Mutating a nanobody against 4-phosphopantetheinyl transferase

The target is a 4-phosphopantetheinyl transferase from Actinomycetes.

Target sequence: MGVSSARRPENSLITVIMRAGSLVPVDETTCQVWWAAPGLARSWHEELLTPAESDRMIRFRRQEDRNRLVVGNALLRLTVAQALGCPVEQVDIGRSCPDCQKPHGKPTVVGHDLHVSVSHSGNRIAVAITRVAEVGVDVEQVDPRTPIAELLANVLSPGEAAEDMDFHTRWARKEAVLKATGLGLRTRMSKLTLGPTGLVAFTGRPDLVGSCSLHDLKPGPGYAAAVAVLTDQPVTVAEHDGSWLLDRGDDA

Starting nanobody, numbered sequentially along the chain: DVQLVESGGGLVQPGGSLRLSCAASGRTLSTRATGWFRQAPGKAREFVVAISTDGSILDAVSLEGRFTISRDNAKNTVYLQINSLRPEDTAVYYCASSESSSSYAFLVPQLYDYWGQGTLVTVSS

Computed backbone of the complex, before any changes:
């Protein structure tokens, strides 16, 4: 179907700033986490997708899956544009996967020293963005069917006891670390040992102990979420509601 | 409306290789966890290998890396490559997909909601 898209004249930083009233800067000590929900999807968000992302969206059979893809990619681009102080049209997101050579790997901001990570589960979408170091974010909806006892065999390290940490909290923290490192495809979670305040051991990567700043997030009831930044320096984590970035006031 | 259809099973010699396919309709496999399970006669269904939505892979340690999963999103198909086949690999192999959006769903069969009919692999003794 050859439908012409009526693009808005500009999705520039100036347009974003004017609607929001102020820029939210990403300094050298802060990691921002931006929250949204799939229900915030609007038609203009689809216009931000690459042709490849649009092709993926069209093939999804479920509206909620389409909404997650659309809002997740829109939020990512809008937070990057806000952070760079540039029009959203100038945001270039790379997704090369080193393991399968397909365009679905950890997102990168092409041409900039700006680190990002995206996660979604259920009715939550999270985008982490920072200039500090590599970052990983994870959000997990608590599924009441979760067979915790069976999962623990794949998750616990020898130095961990199940009762020391809620399962979903432990999972989200370990996922955040693995996503930050880019090792997730091949690394078992049982190689990571978490203590009360962070990463205590990582078999094969002892260099990350003391170089991983790990923080719980506040995703709301029924969820667990965490962010990891691969640095030995203090990191301030700031959580933001992304709904205003997704709401241009243009009711298309 | 979700259907998973396995194919590629058959009779093979010990030490051989086999590639199984799982074609999906009614669902895009890349949006949910997908996995391979097997059930030998008289035994419980056992986990073989799975792939998460972000491409993370977990395989059963007891299978010594002989089982490899891959996904072709354009064909909406998941594959199981089985190498160095042994008589104890004789089983019905099932493809399964989860409804859960949780990233841990790929680890446990209890969170898989849709299952194929299975394809039989027989390794001659």
């Amino acid at each position: 179907m050859g439908v012409s898209s009526a693009r808005r004249p500009e999705n520039s930083l100036i347009t974003v700033i004017m609607r929001a009233g102020s820029l939210v800067p990403v300094d050298e000590t802060t990691c921002q986490v931006w929250w949204a929900a799939p229900g915030l999807a609007r038609s203009w968000h689809e216009e931000l997708l690459t042709p490849a992302e649009s092709d993926r969206m069209i093939r999804f059979r479920r509206q909620e899956d389409r909404n997650r893809l659309v809002v997740g990619n829109a939020l990512l681009r809008l937070t990057v544009a806000q952070a760079l102080g540039c029009p959203v049209e100038q945001v270039d997101i790379g997704r090369s996967c080193p393991d399968c050579q397909k365009p679905h790997g950890k997102p990168t901001v092409v041409g900039h020293d700006l680190h990002v990570s995206v996660s979604h589960s259920g009715n939550r979408i999270a985008v982490a963005i920072t200039r500090v170091a590599e970052v990983g974010v994870d959000v997990e909806q608590v599924d009441p069917r979760t067979p915790i006892a069976e999962l623990l065999a794949n998750v616990l390290s020898p130095g961990e006891a199940a009762e020391d940490m809620d399962f979903h909290t432990r999972w989200a923290r370990k996922e955040a670390v693995l996503k930050a490192t880019g090792l997730g495809l091949r690394t078992r979670m049982s190689k990571l040992t978490l203590g009360p305040t962070g990463l205590v051991a990582f078999t094969g990567r002892p260099d990350l102990v003391g170089s991983c700043s790990l923080h719980d997030l506040k995703p709301g009831p029924g969820y667990a979420a965490a962010v990891a930044v691969l640095t030995d320096q203090p990191v301030t984590v700031a959580e933001h509601d992304g709904s205003w970035l997704l709401d241009r006031g243009d009711d298309a | 409306d979700v259907q998973l259809v396995e194919s590629g099973g058959g009779l093979v010699q010990p030490g051989g290789s086999l590639r199984l396919s799982c074609a999906a309709s009614g669902r895009t496999l890349s949006t949910r966890a997908t996995g391979w399970f097997r059930q030998a006669p008289g035994k419980a269904r056992e986990f073989v290998v799975a792939i998460s939505t972000d491409g993370s892979i977990l395989d059963a340690v007891s299978l010594e890396g002989r089982f490899t999963i891959s996904r072709d999103n354009a064909k909406n198909t998941v594959y199981l490559q089985i190498n160095s086949l042994r008589p104890e690999d004789t089983a019905v192999y099932y493809c399964a997909s989860s409804e859960s959006s949780s990233s841990y769903a790929f680890l446990v069969p209890q969170l898989y909601d849709y299952w194929g009919q299975g394809t039989l692999v027989t390794v001659s003794s």

All structures and binding outcomes here are computational predictions, and none has been measured.

The first design makes the mutation S101T in the binder's CDR3 loop, where Ser101 hydrogen-bonds to the backbone of target Gly122. Predicted binding is stronger. Thr101 keeps that bond and also packs against target Ser121, while binder Tyr104 gains a hydrogen bond to the backbone of target Gln141. Threonine's extra methyl group probably adds packing without sacrificing the hydroxyl. This design becomes the baseline, the best so far, on which subsequent mutations are made.

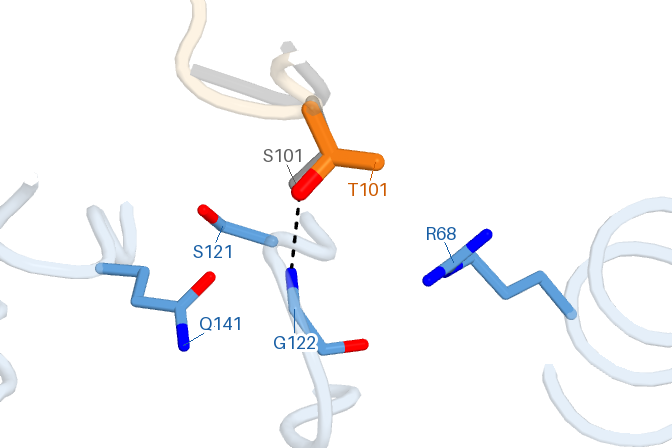
S101T near target Ser121 and Gly122, with the old side chain gray, the new one orange and target residues blue. In every panel, a dashed line is a polar contact in that particular model; the discussion ignores those that don't recur across predictions.

Next comes Y104D. Binder Tyr104 lies against target Thr146, Leu151, Phe167, His168 and Trp171, and hydrogen-bonds to Thr146, His168 and the Gln141 backbone. The design is predicted to bind far more weakly and is dropped. It cannot be placed reliably on the target, so its contacts are unknown. A short, charged aspartate is presumably a poor substitute for a ring in this largely hydrophobic pocket.

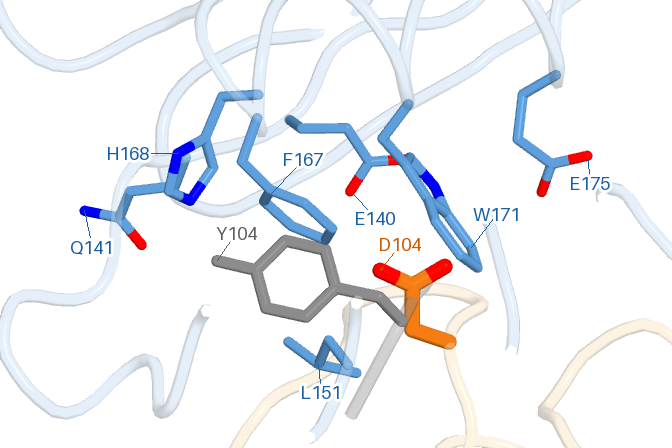
Y104D laid onto the baseline's pose, among target Leu151, Phe167, His168 and Trp171.

D113Y replaces a CDR3 aspartate that forms a salt bridge with target Arg145. The mutation is predicted to diminish binding, so Asp113 stays. The tyrosine finds no lasting partner, and binder Val108 loses its packing against target Glu150. The likely cost is giving up a charge pair for nothing in return.

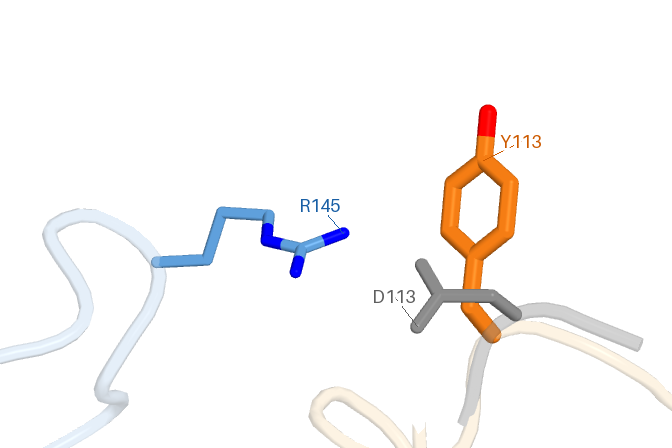
D113Y beside target Arg145.

In CDR2, S56N changes a serine that only grazes target Leu185. Predicted binding is essentially unchanged, and the baseline stands. Asn56 hydrogen-bonds to target Glu175, and binder Asp59 gains a salt bridge with target Arg186. These additions may merely repay the cost of stripping water from polar groups.

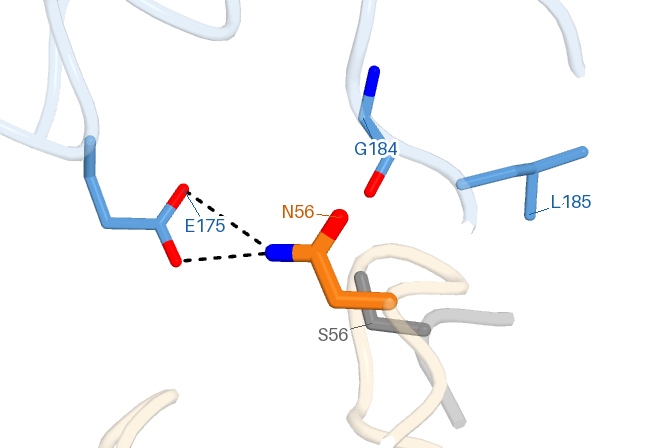
S56N with target Glu175, Gly184 and Leu185.

E99G removes the CDR3 side chain that makes a salt bridge with target Arg62. Predicted binding is weaker, and Glu99 is retained. Gly99 has no persistent contact with the target. Binder Asp59 also loses its salt bridge to target Arg188, and binder Leu107 its packing against target Leu151. Binder Arg32 no longer sits near the like-charged target Arg62, but that relief apparently cannot offset the losses. Glycine may also loosen the loop.

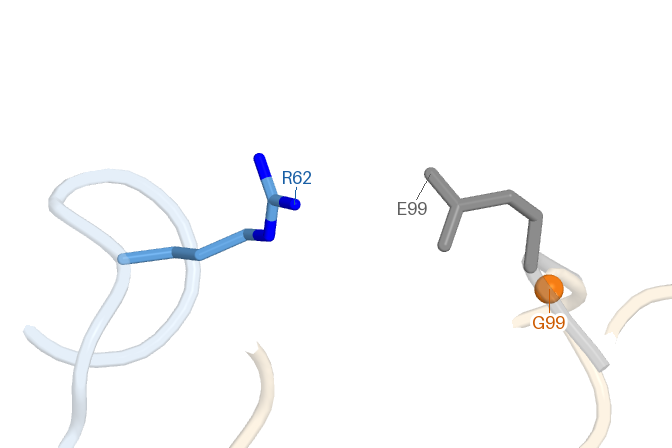
E99G beside target Arg62.

Y104W puts a larger ring in place of the binder tyrosine that hydrogen-bonds to target Gln141, Thr146 and His168 within the Phe167 and Trp171 pocket. This design is predicted to bind more weakly and is set aside. Trp104 packs against target Glu140, Phe167, His168 and Trp171, but the hydrogen bonds and the packing against Thr146 and Leu151 are gone. Binder Val108 and Leu111 lose some packing too. Aromatic bulk alone seems insufficient here.

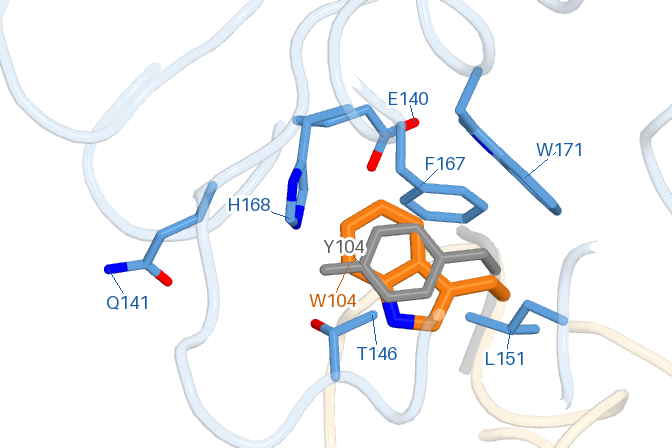
Y104W among target Glu140, Phe167, His168 and Trp171.

With L111K, a lysine replaces the CDR3 leucine resting on target Arg145 and Pro147. The change is predicted to diminish binding and is not kept. The nanobody adopts a different pose, in which Lys111 only brushes target Ser121. A positive charge beside Arg145 is plausibly unfavorable, although the shift in pose makes a single cause hard to assign.

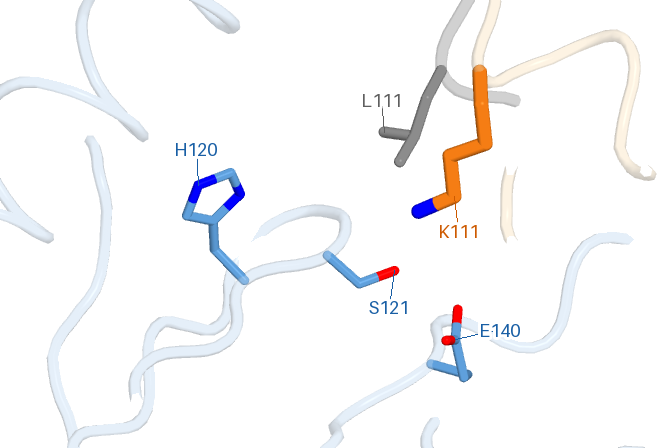
L111K with the old binder laid onto the new pose, near target His120, Ser121 and Glu140.

Y104G removes the side chain of binder Tyr104, which contacts target Gln141, Thr146, Leu151, Phe167, His168 and Trp171. Predicted binding is much weaker, so the tyrosine remains. No dependable pose emerges. Glycine would leave the pocket empty, which suggests that losing the ring is very costly even when no charge is introduced.

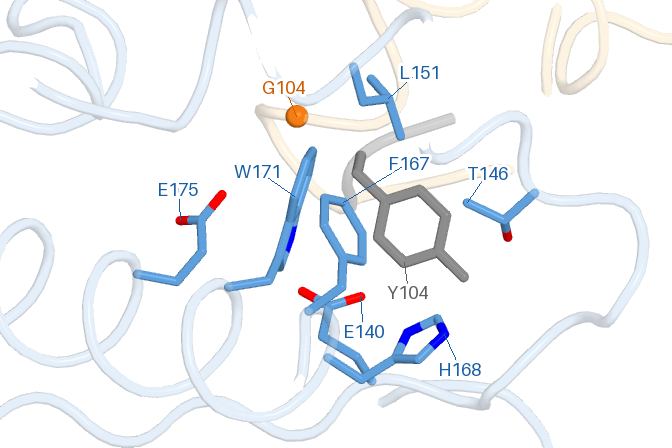
Y104G with target Thr146, Leu151, Phe167, His168 and Trp171.

The next design combines S30D in CDR1 with L107M in CDR3. Binder Ser30 makes only glancing contact with target Phe60, while binder Leu107 lies against target Leu151, Asn154 and Trp171. Together the mutations are predicted to boost binding, and both enter the baseline. Asp30 forms a salt bridge with target Arg59, and Met107 keeps the leucine's partners.

Nearby contacts rearrange. Binder Thr31 now packs against target Arg59, binder Thr53 hydrogen-bonds to target Arg56, and the backbone of binder Asp54 bonds to target His104. Binder Arg27 is no longer close to target Arg62, while binder Thr28 gives up its hydrogen bond to target Arg59 and its packing against Phe60. The new charge pair is an appealing explanation, but neither mutation is tested alone, so neither can take the credit.

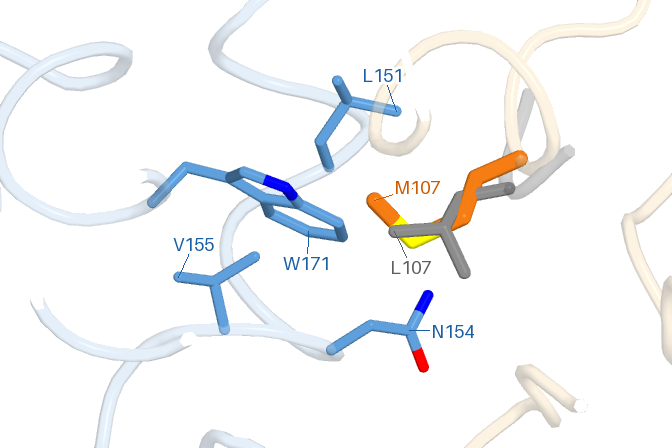
L107M among target Leu151, Asn154, Val155 and Trp171.

Another pair follows, L58I in CDR2 and S102N in CDR3. Binder Leu58 touches target Trp171, and binder Ser102 hydrogen-bonds to target Ser121 and the Gln141 backbone. The design is predicted to bind more weakly, and neither mutation is adopted. Ile58 still touches Trp171, while Asn102 keeps the serine's bonds and adds packing against Gln141. Binder Tyr104 gains a hydrogen bond to target His168, but binder Thr101 loses a backbone hydrogen bond to target Ser121. This design alone cannot show which mutation is responsible.

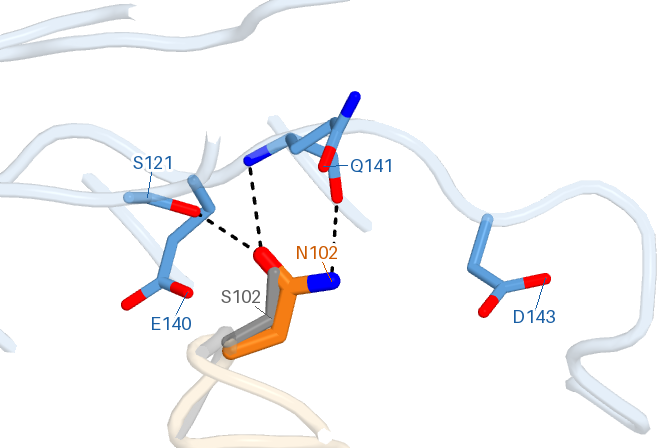
S102N, made alongside L58I, with target Ser121, Glu140, Gln141 and Asp143.

S102N is then made by itself, again replacing the serine bonded to target Ser121 and Gln141. Predicted binding is weaker, so Ser102 stays. The same contact changes appear, including the lost bond between binder Thr101 and target Ser121. S102N is therefore enough to cause a predicted loss, while the effect of L58I alone remains unknown. The larger asparagine may nudge the neighboring backbone out of position.

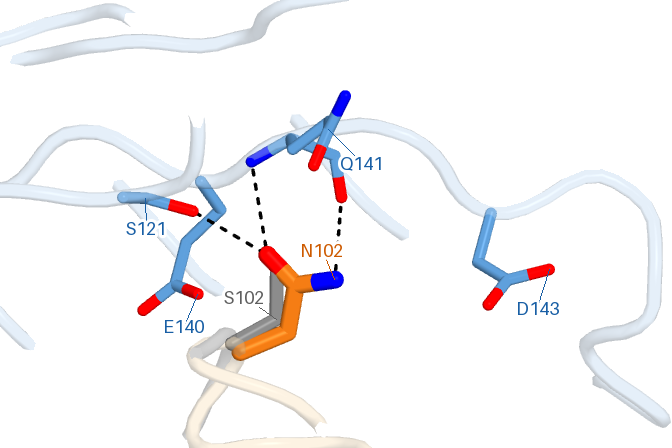
S102N alone, with target Ser121, Glu140, Gln141 and Asp143.

L111F changes the binder leucine that, in the current baseline, packs against target Asp143 and Arg145. This design is predicted to bind more tightly and becomes the baseline. Phe111 keeps both partners and also reaches target Thr146, while binder Tyr104 gains packing against target Gln141. A broad, uncharged ring probably covers this loop more fully than leucine, without the repulsion that lysine could bring.

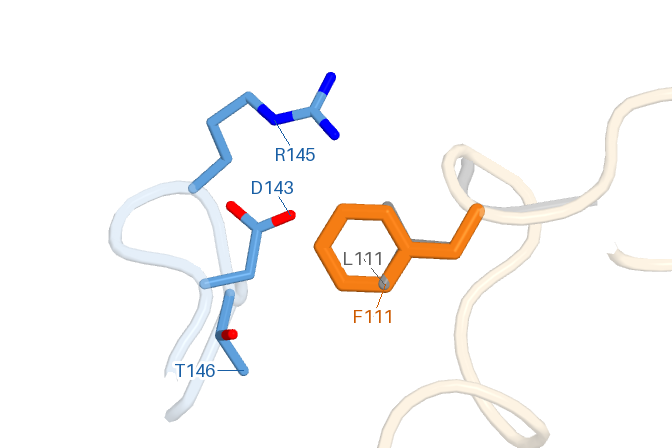
L111F with target Asp143, Arg145 and Thr146.

In CDR1, R32L replaces an arginine that forms a salt bridge with target Asp65 but also sits near the positive target Arg62. Predicted binding stays about the same, and the mutation is not carried forward. Leu32 makes no stable contact, although binder Arg27 now packs against target Arg61 and binder Thr101 against target Arg68. Removing an attraction and a repulsion together may roughly cancel out.

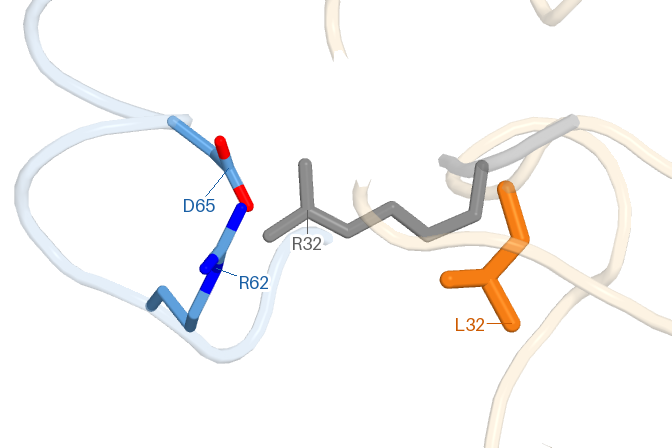
R32L near target Arg62 and Asp65.

Y104V substitutes a small, branched side chain for binder Tyr104, which now packs against target Glu140, Gln141, Thr146, Phe167, His168 and Trp171 and hydrogen-bonds to His168 and the backbones of Gln141 and Asp143. The mutation is predicted to diminish binding and is discarded. Val104 reaches only Phe167 and Trp171. Binder Thr101 and Ser102 lose their hydrogen bonds to target Ser121, picking up contacts with target Arg68 and Glu140, respectively. Taken with aspartate, glycine and tryptophan, valine suggests that this pocket favors tyrosine's particular combination of shape and hydrogen bonding.

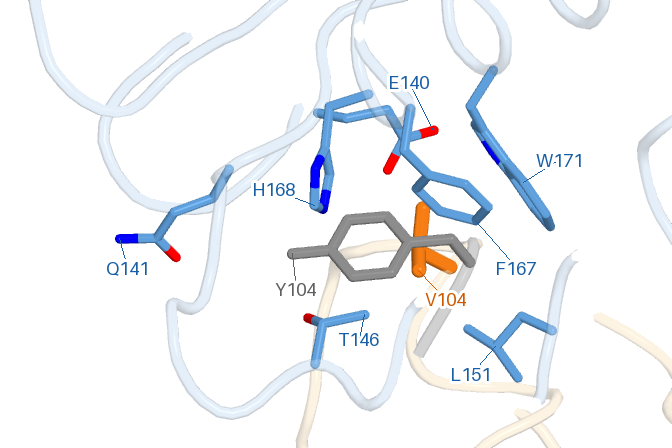
Y104V among target Gln141, Thr146, Phe167, His168 and Trp171.

T31I alters a CDR1 threonine lying against target Arg59 and Phe60. There is no clear change in predicted binding, so the baseline holds. Ile31 touches the same residues, while binder Thr28 loses packing against Arg59. The more hydrophobic side chain seems to find nothing further to cover.

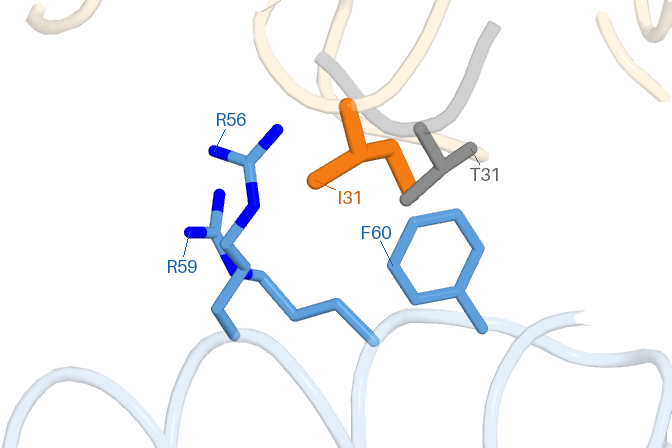
T31I with target Arg56, Arg59 and Phe60.

The best design overall carries S30D, S101T, L107M and L111F. It has a confidently modelled interface and is predicted to bind far more tightly than the starting nanobody.

Final sequence: DVQLVESGGGLVQPGGSLRLSCAASGRTLDTRATGWFRQAPGKAREFVVAISTDGSILDAVSLEGRFTISRDNAKNTVYLQINSLRPEDTAVYYCASSESTSSYAFMVPQFYDYWGQGTLVTVSS

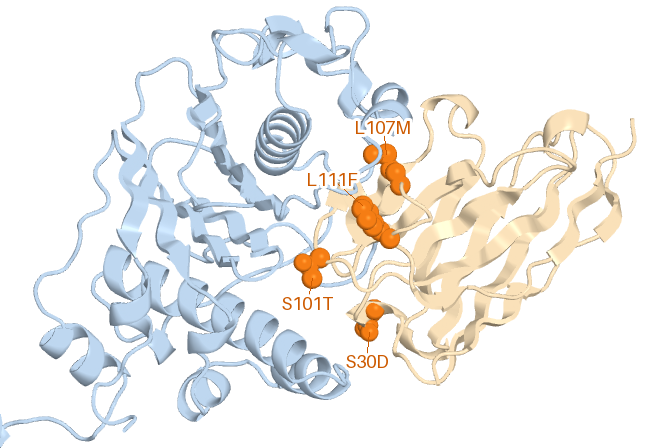
The whole final complex, with the target pale blue, the binder pale orange and side chains that differ from the start as orange spheres.

The predictions favor an interface carried mainly by CDR3. Its anchor is binder Tyr104, which combines ring packing against target Phe167, His168 and Trp171 with hydrogen bonds. Beside it, the small hydroxyl side chains of binder Thr101 and Ser102 suit target Ser121, Gly122 and Gln141. Binder position 111 favors a large, uncharged side chain, with phenylalanine the best of those tried, and position 107 accommodates a hydrophobic residue against target Leu151 and Trp171.

Around this core, the predictions favor acidic binder residues facing target arginines: Glu99 for Arg62 and possibly Asp30 for Arg59, though Asp30 is introduced only together with Met107. Binder Asp113 is also preferred to tyrosine, although its salt bridge to target Arg145 is absent from the final model. The mutations tried at binder positions 31, 32 and 56 make little difference. The changes to avoid in the binder are replacing Tyr104, enlarging Ser102 to asparagine, putting lysine at position 111, and removing the charge at position 99 or 113.